# Side-chain swaps in a nanobody against a DUF7674 protein

The target is a DUF7674 domain-containing protein from an unclassified Chryseobacterium.

Target sequence: MNYSQAVREIETIFPDLQNRLKENHNPYTAIRVFTDQIKKMIRQDDQSLIRESLDKMSTIYSQGDAVLKNAIENTFIYSLDNCTAFCTEESRQLIFSCMSEDLQKSYTAQIYQHGI

Starting nanobody, numbered sequentially along the chain: QVQLVESGGGLVQAGGSLRLSCAASGILSGIDFLGWYRQAPGKERELVAGIIRFFTSPYYADSVKGRFTISRDNAKNTVYLQMNSLKPEDTAVYYCAAIKRSPGREHYWGQGTQVTVSS

Modelled complex:
Amino acid sequence: MNYSQAVREIETIFPDLQNRLKENHNPYTAIRVFTDQIKKMIRQDDQSLIRESLDKMSTIYSQGDAVLKNAIENTFIYSLDNCTAFCTEESRQLIFSCMSEDLQKSYTAQIYQHGI
Amino acid sequence: QVQLVESGGGLVQAGGSLRLSCAASGILSGIDFLGWYRQAPGKERELVAGIIRFFTSPYYADSVKGRFTISRDNAKNTVYLQMNSLKPEDTAVYYCAAIKRSPGREHYWGQGTQVTVSS
């Protein structure tokens, strides 16, 4: 999966993001825009599209090229960790249980690797 | 707070097995990670295995996958690391760790237990 394919995948959930996703033809910009939308839903406790959004992020991570994988690791995983710190236990359970196994593995390696 | 006490370390020949235990006590609510790190002389501390709250399965470092198994006894508030097919490269001080993901991100460590694998 390349940048253009990832943008199309995100647009299936959030078609109104298409112009922001395509800005500068930059995979990091696209992943940041998607991440910001997910963070907004988490902060507003809007569970309606959380499963679908995490499923899509997991798919892009699993099937994406090296640039997309790096963008998710350097943007989404760290942002998710920070914005879930204040969630209810129920919301944390929903969010973390919706992550795929390989996204969970990368989250663990990044967030817990150094024990700090 | 949280107190962690490791046990079960020792000297074993390559190919052998050891079982580490970590008994947790104190205020245990809010723990999102419970697991094991290790530090060999002159090396950085590394994550070995962990149980992350709400995740589908435990995490294992690639170097130990298939040889080590982490498990938890909730009634005893104890986490275990079963270490099979031990190699000299597994020689390290093993630390139990608990991490609360509250805004403070509090990290609790045991005293460490030495594991030495001879060839």

All structures and binding outcomes here are computed predictions, not assay measurements.

## F to L at position 33, I to W at position 99

Problem: Explain what these CDR1 and CDR3 swaps do to predicted binding.

Solution: They greatly impair it. Binder F33 and I99 both lie against target Y112. L33 loses that contact while W99 keeps it, and binder D62 loses its salt bridge to target K105. Either swap could be responsible, and the starting design remains the best so far.

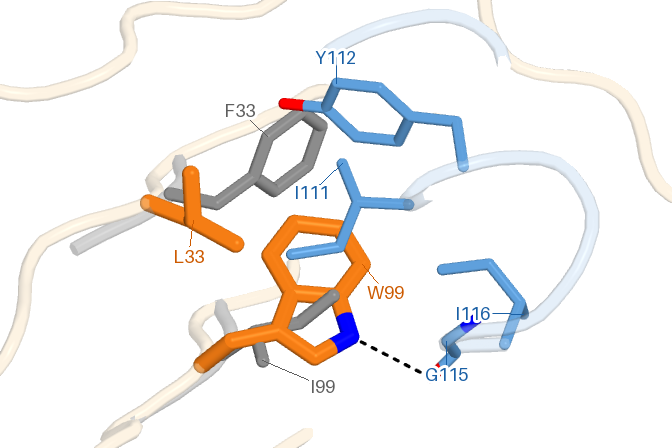
F to L at position 33 and I to W at position 99 (old side chains gray, new orange), with target I111, Y112, G115 and I116 (blue). Each close-up shows one of several predicted models, with close polar atoms joined by dashes; the description keeps to bonds found in a majority of the models.

## F to H at position 33, F to Y at position 54

Problem: If you try these more polar rings in the binder, what do you anticipate?

Solution: A decline in predicted binding. H33 leaves target Y112 for Y107 and I111, while Y54 keeps its packing and adds a hydrogen bond to target E89. The pose shifts and binder D32 loses its salt bridge to target R92, perhaps outweighing the gains.

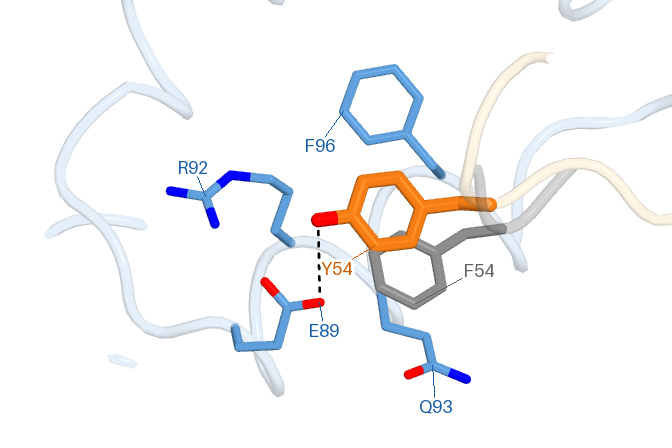
F to Y at position 54, with target E89, R92, Q93 and F96.

## F to R at position 55, T to L at position 56

Problem: Do these CDR2 swaps make a better binder?

Solution: No, a far worse one is predicted. Binder F55 nestles against target F96, Q104 and Y107, and binder T56 hydrogen-bonds to that same Q104. The variant cannot be placed reliably, but putting charge beside aromatic rings and removing a hydroxyl are plausible costs.

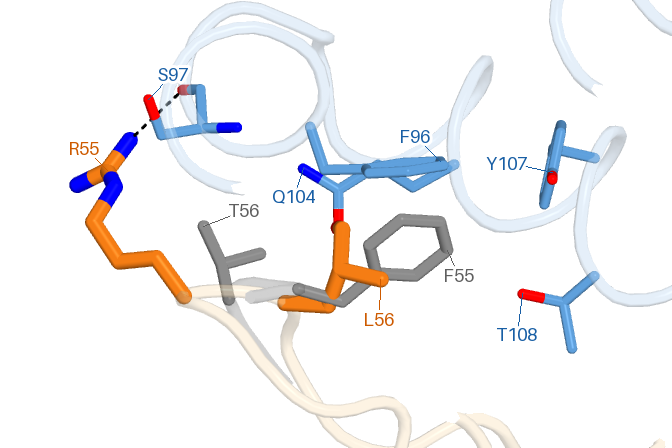
F to R at position 55 and T to L at position 56, with target F96, Q104 and Y107.

## R to Y at position 53, I to F at position 99

Problem: Does this variant retain less predicted affinity than the best design so far?

Solution: Yes, far less. Binder R53 pairs with target E89, whereas Y53 finds no lasting partner. F99 adds target G115 to its Y112 contact, but binder D32 and F54 lose their hold on target R92.

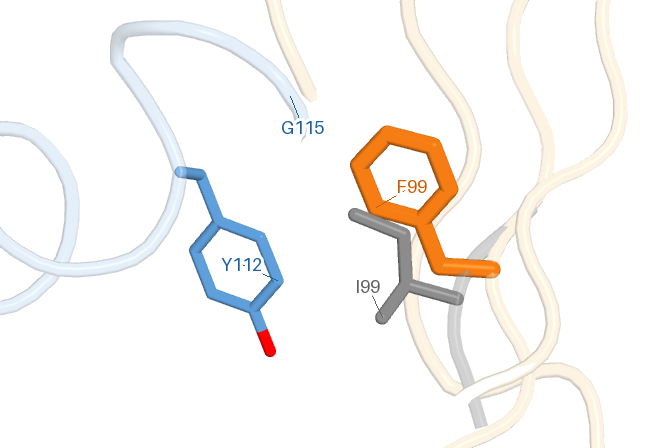
I to F at position 99, with target Y112 and G115.

## S to F at position 57

Problem: Explain what this CDR2 swap does to predicted binding.

Solution: It enhances it. Binder S57 only grazes target E101 and Q104, whereas F57 rests on the first and makes a backbone hydrogen bond to the second. Binder T56 also reaches target S97, suggesting a better-seated loop. The swap is carried forward.

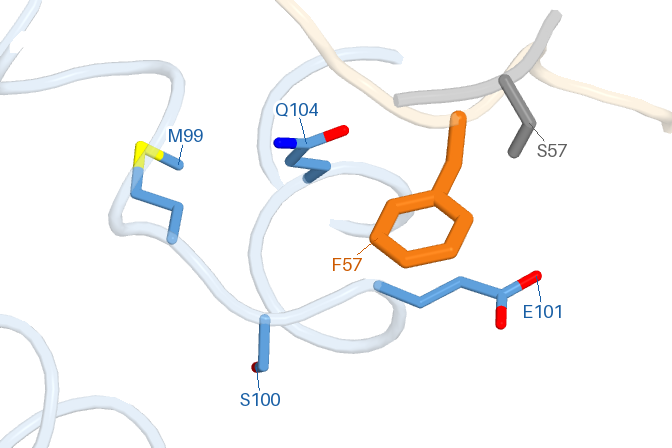
S to F at position 57, with target E101 and Q104.

## F to K at position 54, R to N at position 101

Problem: What outcome do you anticipate from these CDR2 and CDR3 swaps?

Solution: A steep decline in predicted binding. K54 forms a salt bridge with target D81 but abandons the ring's packing on target E89, R92 and Q93. N101 leaves target R92 for a hydrogen bond to Y112. Binder T56 loses its bonds to target Q104, so the new polar contacts may unseat CDR2.

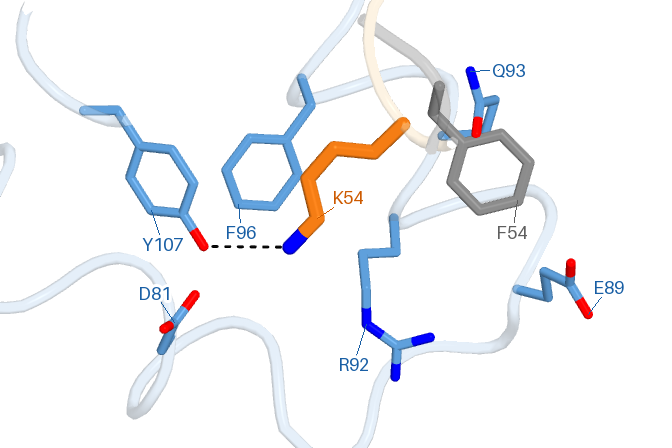
F to K at position 54, with target D81, R92 and F96.

## F to Y at position 57, Y to L at position 59

Problem: Do these CDR2 swaps improve the binder?

Solution: No, it is predicted to be far worse. Y57 extends its packing from target E101 to S100 and Q104. However, binder Y59 spans target K105, T108 and A109, and L59 keeps only T108. Leucine may cover too little of this helix.

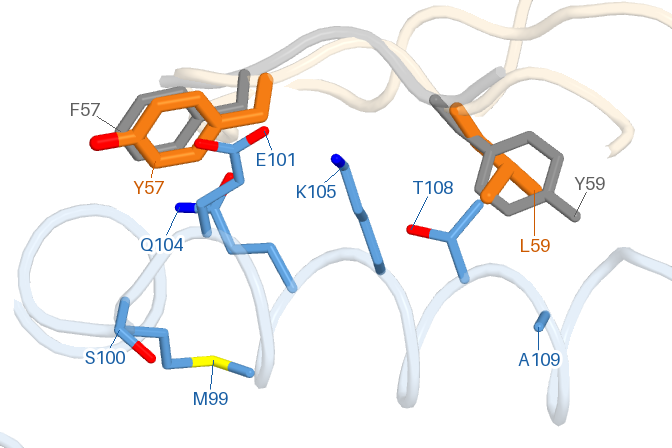
F to Y at position 57 and Y to L at position 59, with target E101, Q104 and T108.

## I to T at position 52, F to N at position 57

Problem: Is this variant expected to retain less affinity than the best design so far?

Solution: Yes, it retains less. T52 trades packing against target T108 and Y112 for a hydrogen bond to T108, and N57 merely brushes target E101 and Q104. Binder T56 also loses its bonds to target Q104. The polar replacements seem not to repay the lost packing.

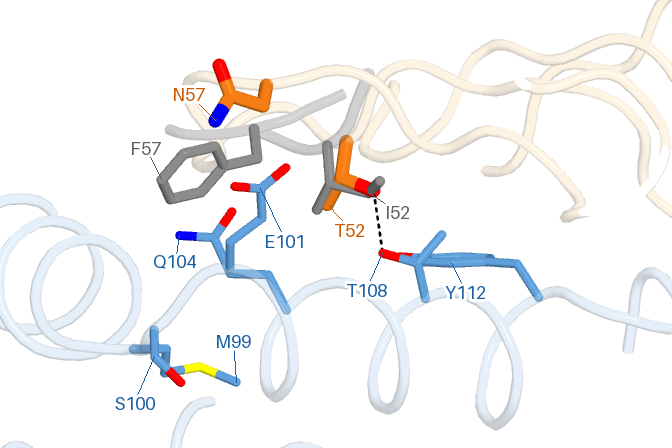
I to T at position 52 and F to N at position 57, with target E101, T108 and Y112.

## F to I at position 55, Y to L at position 59

Problem: Explain what these aliphatic CDR2 swaps do to modelled binding.

Solution: They impair it. I55 exchanges target Y107 for T108, L59 leaves target K105 and A109 while reaching Q113, and the pose shifts. Both designs with L59 also separate binder L47 from target Y112, which casts suspicion on that swap without isolating it.

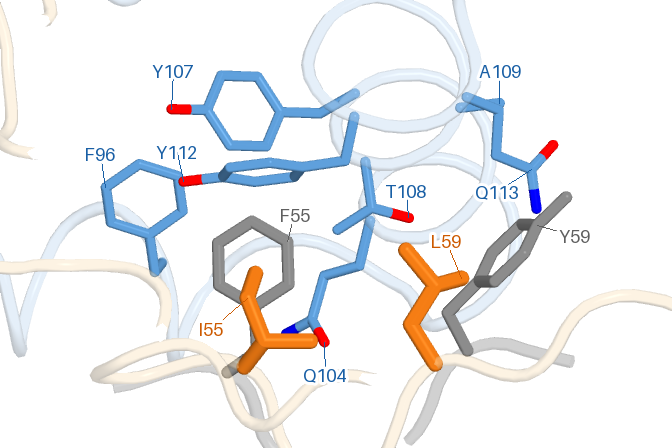
F to I at position 55 and Y to L at position 59, with target F96, Y107 and T108.

## I to V at position 99, H to W at position 107

Problem: If you try these CDR3 swaps, what do you anticipate?

Solution: An improvement in predicted binding. W107 gives up histidine's hydrogen bonds to the backbone of target G115 and I116, but still lies against both and now reaches target Y112. V99 also touches Y112, and its smaller size may leave room for the indole. Both swaps are carried forward and share the credit.

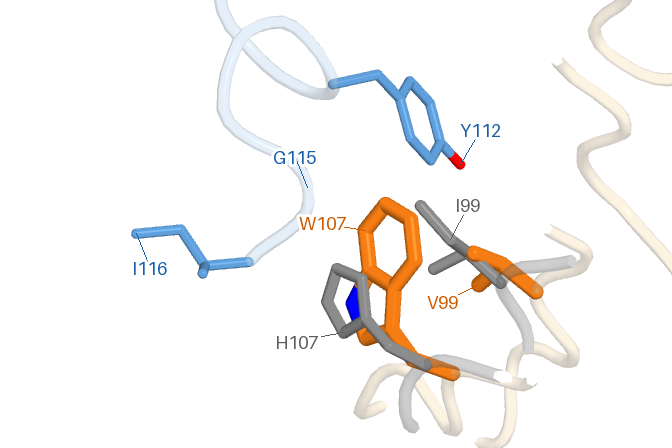
I to V at position 99 and H to W at position 107, with target Y112, G115 and I116.

## F to G at position 54, W to D at position 107

Problem: Do these swaps make the nanobody a better binder?

Solution: No, a worse one is predicted. G54 loses the ring's packing along target E89, R92, Q93 and F96. D107 leaves target Y112 and hardly meets G115 and I116, a largely nonpolar patch that probably suits a short, charged side chain poorly.

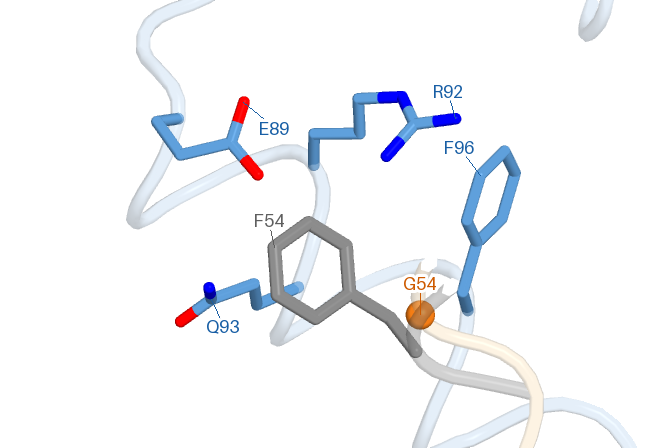
F to G at position 54, with target E89, R92, Q93 and F96.

## R to P at position 53, F to G at position 54

Problem: Does this variant retain less predicted affinity than the best design so far?

Solution: No, it holds more. P53 trades a salt bridge with target E89 for packing on Q93, and G54 replaces ring contacts with a backbone-to-backbone hydrogen bond to target S97. Binder I52 gains target F96, and binder D32 pairs with target R92.

Rigid proline beside flexible glycine may let the loop turn closer to the helix. Both swaps are carried forward. The previous design's decline may therefore reflect D107, or G54 lacking its proline neighbor.

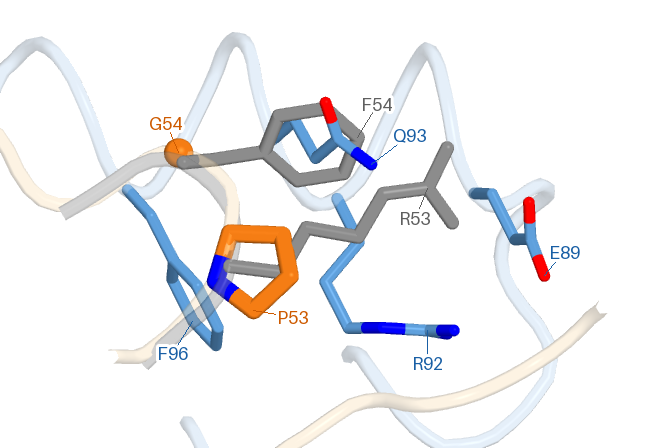
R to P at position 53 and F to G at position 54, with target E89, Q93 and F96.

## F to T at position 57

Problem: Explain what this CDR2 swap does to computed binding.

Solution: It leaves it about unchanged. T57 keeps both the packing on target E101 and the backbone bond to target Q104, so a ring appears unnecessary. The best design so far keeps F57.

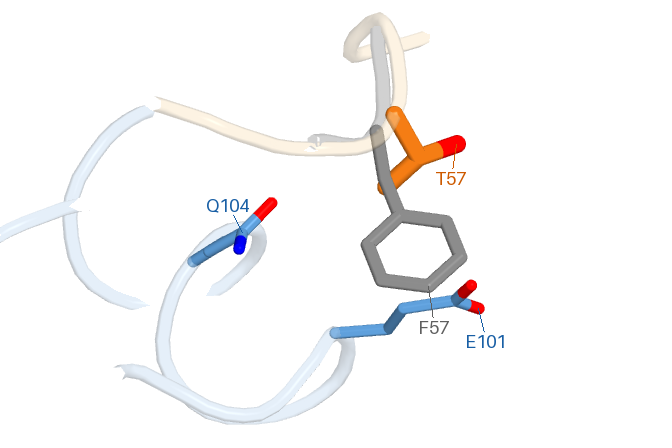
F to T at position 57, with target E101 and Q104.

## S to Y at position 29

Problem: What do you anticipate from this CDR1 swap?

Solution: Essentially no change in predicted binding. Binder S29 only skims target E89, and Y29 makes no lasting contact, so the added bulk apparently goes unused. S29 stays.

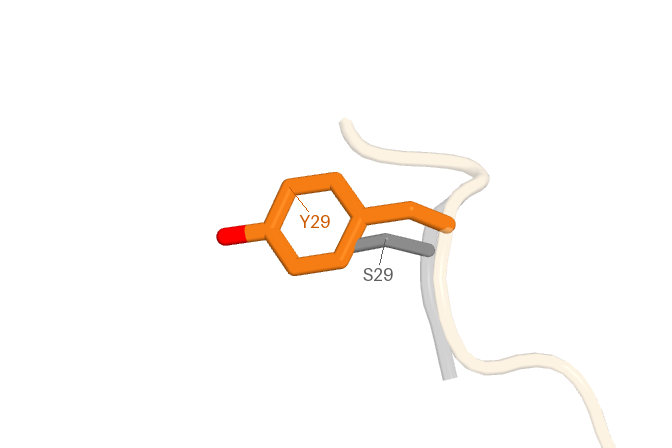
S to Y at position 29, with no target residue near enough to draw.

## F to L at position 55, T to Q at position 56

Problem: Do these CDR2 swaps yield a better binder?

Solution: No, a far worse one is predicted. L55 keeps target F96 and Q104 but loses M99 and Y107. Q56 holds target Q104 through its backbone alone, and binder G54 loses its bond to target S97. Similar polarity seems insufficient here without the matching shape.

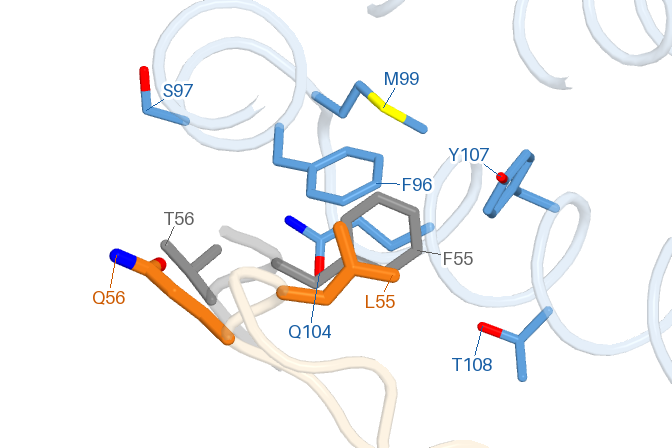
F to L at position 55 and T to Q at position 56, with target M99, Q104 and Y107.

## I to W at position 52, R to Y at position 101

Problem: Does this variant retain less modelled affinity than the best design so far?

Solution: Yes, much less. Despite its size, W52 loses target F96 and Y107, keeping T108 and Y112. Y101 removes a like charge near target R92 but forfeits the salt bridge and hydrogen bond to target D81. Poor fit, lost charge pairing or both could explain the drop.

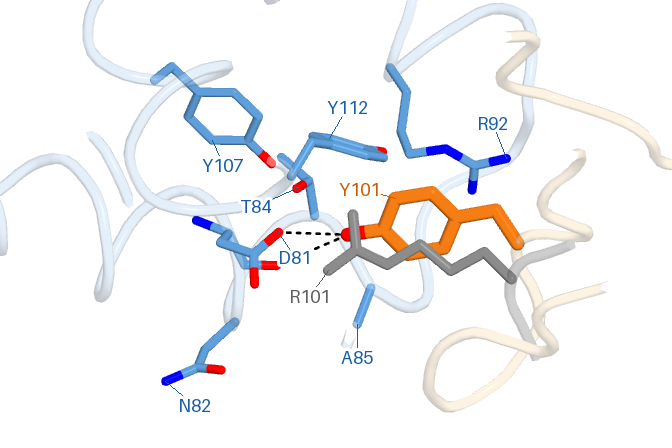
R to Y at position 101, with target D81, A85 and R92.

## F to R at position 33, P to S at position 53

Problem: Explain how these CDR1 and CDR2 swaps affect predicted binding.

Solution: They severely impair it. Binder F33 and P53 rest on target Y112 and Q93 respectively. No dependable pose emerges for the variant, so harm from the added charge or a looser loop remains conjecture.

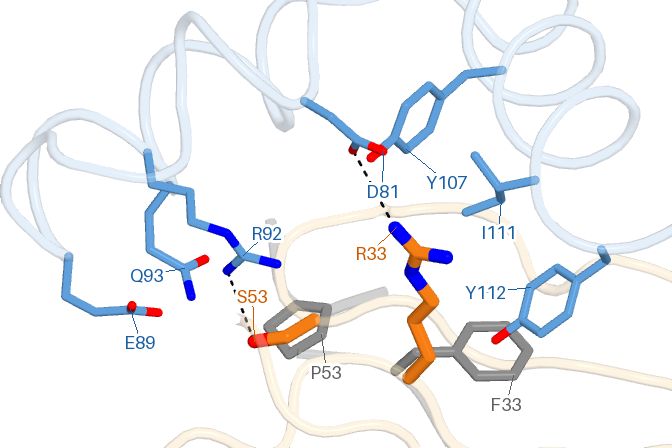
F to R at position 33 and P to S at position 53, with target Q93 and Y112.

## R to S at position 105, W to Q at position 107

Problem: If you make these CDR3 swaps, what do you expect?

Solution: A decline in predicted binding. Binder R105 pairs with target D81 and both touches and hydrogen-bonds to target Y112, while S105 does none of this. Q107 keeps target I116 but loses Y112 and G115. Together they probably leave Y112 less enclosed.

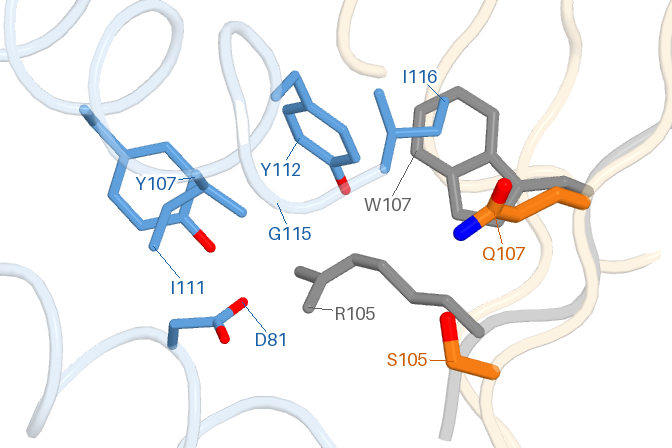
R to S at position 105 and W to Q at position 107, with target D81, Y112 and I116.

## D to M at position 32, P to S at position 53

Problem: Do these CDR1 and CDR2 swaps make a better binder?

Solution: No, a worse one is predicted. M32 replaces the salt bridge to target R92 with packing on R92 and F96, and S53 hydrogen-bonds to target Q93 instead of resting against it. The new contacts may not repay the lost charge pair and proline's rigidity.

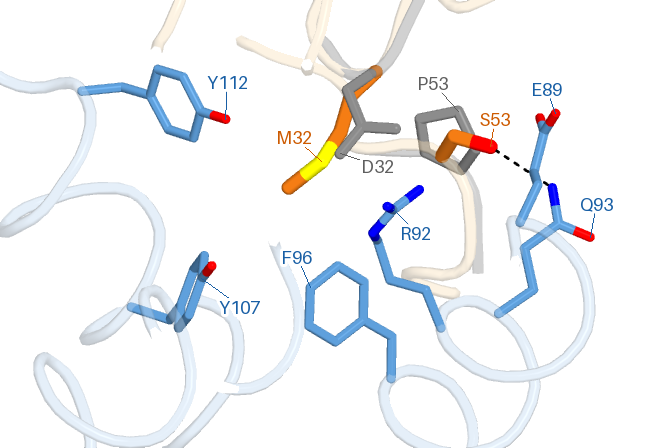
D to M at position 32 and P to S at position 53, with target R92, Q93 and F96.

## What this target wants from a binder

The best design overall carries P53, G54, F57, V99 and W107, and is predicted to bind far better than the start, with a confidently modelled interface.

Final sequence: QVQLVESGGGLVQAGGSLRLSCAASGILSGIDFLGWYRQAPGKERELVAGIIPGFTFPYYADSVKGRFTISRDNAKNTVYLQMNSLKPEDTAVYYCAAVKRSPGREWYWGQGTQVTVSS

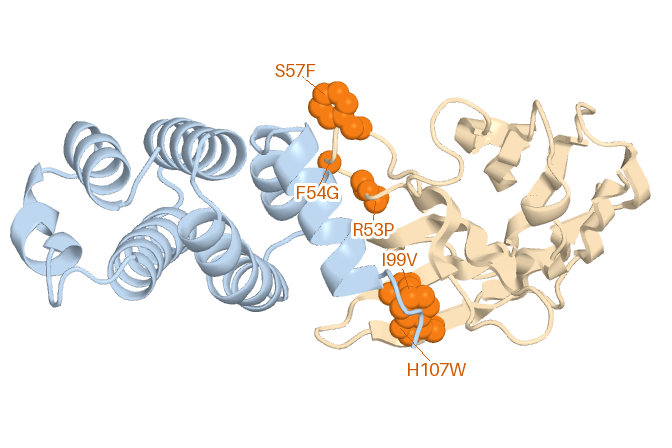
The final complex, with the target pale blue, the binder pale orange and side chains that differ from the start as orange spheres.

The predictions favor surrounding target Y112 with binder F33, L47, I52, a compact V99 and a broad W107 that also covers target G115 and I116. In CDR2, they favor P53 with G54, an aromatic F55 against target F96, M99 and Y107, T56 hydrogen-bonded to target Q104, and Y59 along the helix. Binder position 57 accepts either F or T against target E101. The favored charges pair binder D32 with target R92, and binder R101 and R105 with target D81.

The predictions disfavor designs that replace the binder's rings at 33, 55 or 59, put bulky aromatics at 52 or 99, put D or Q at 107, or remove those charge pairs. Each of these cautions comes from paired swaps, so the cost of any single one remains uncertain.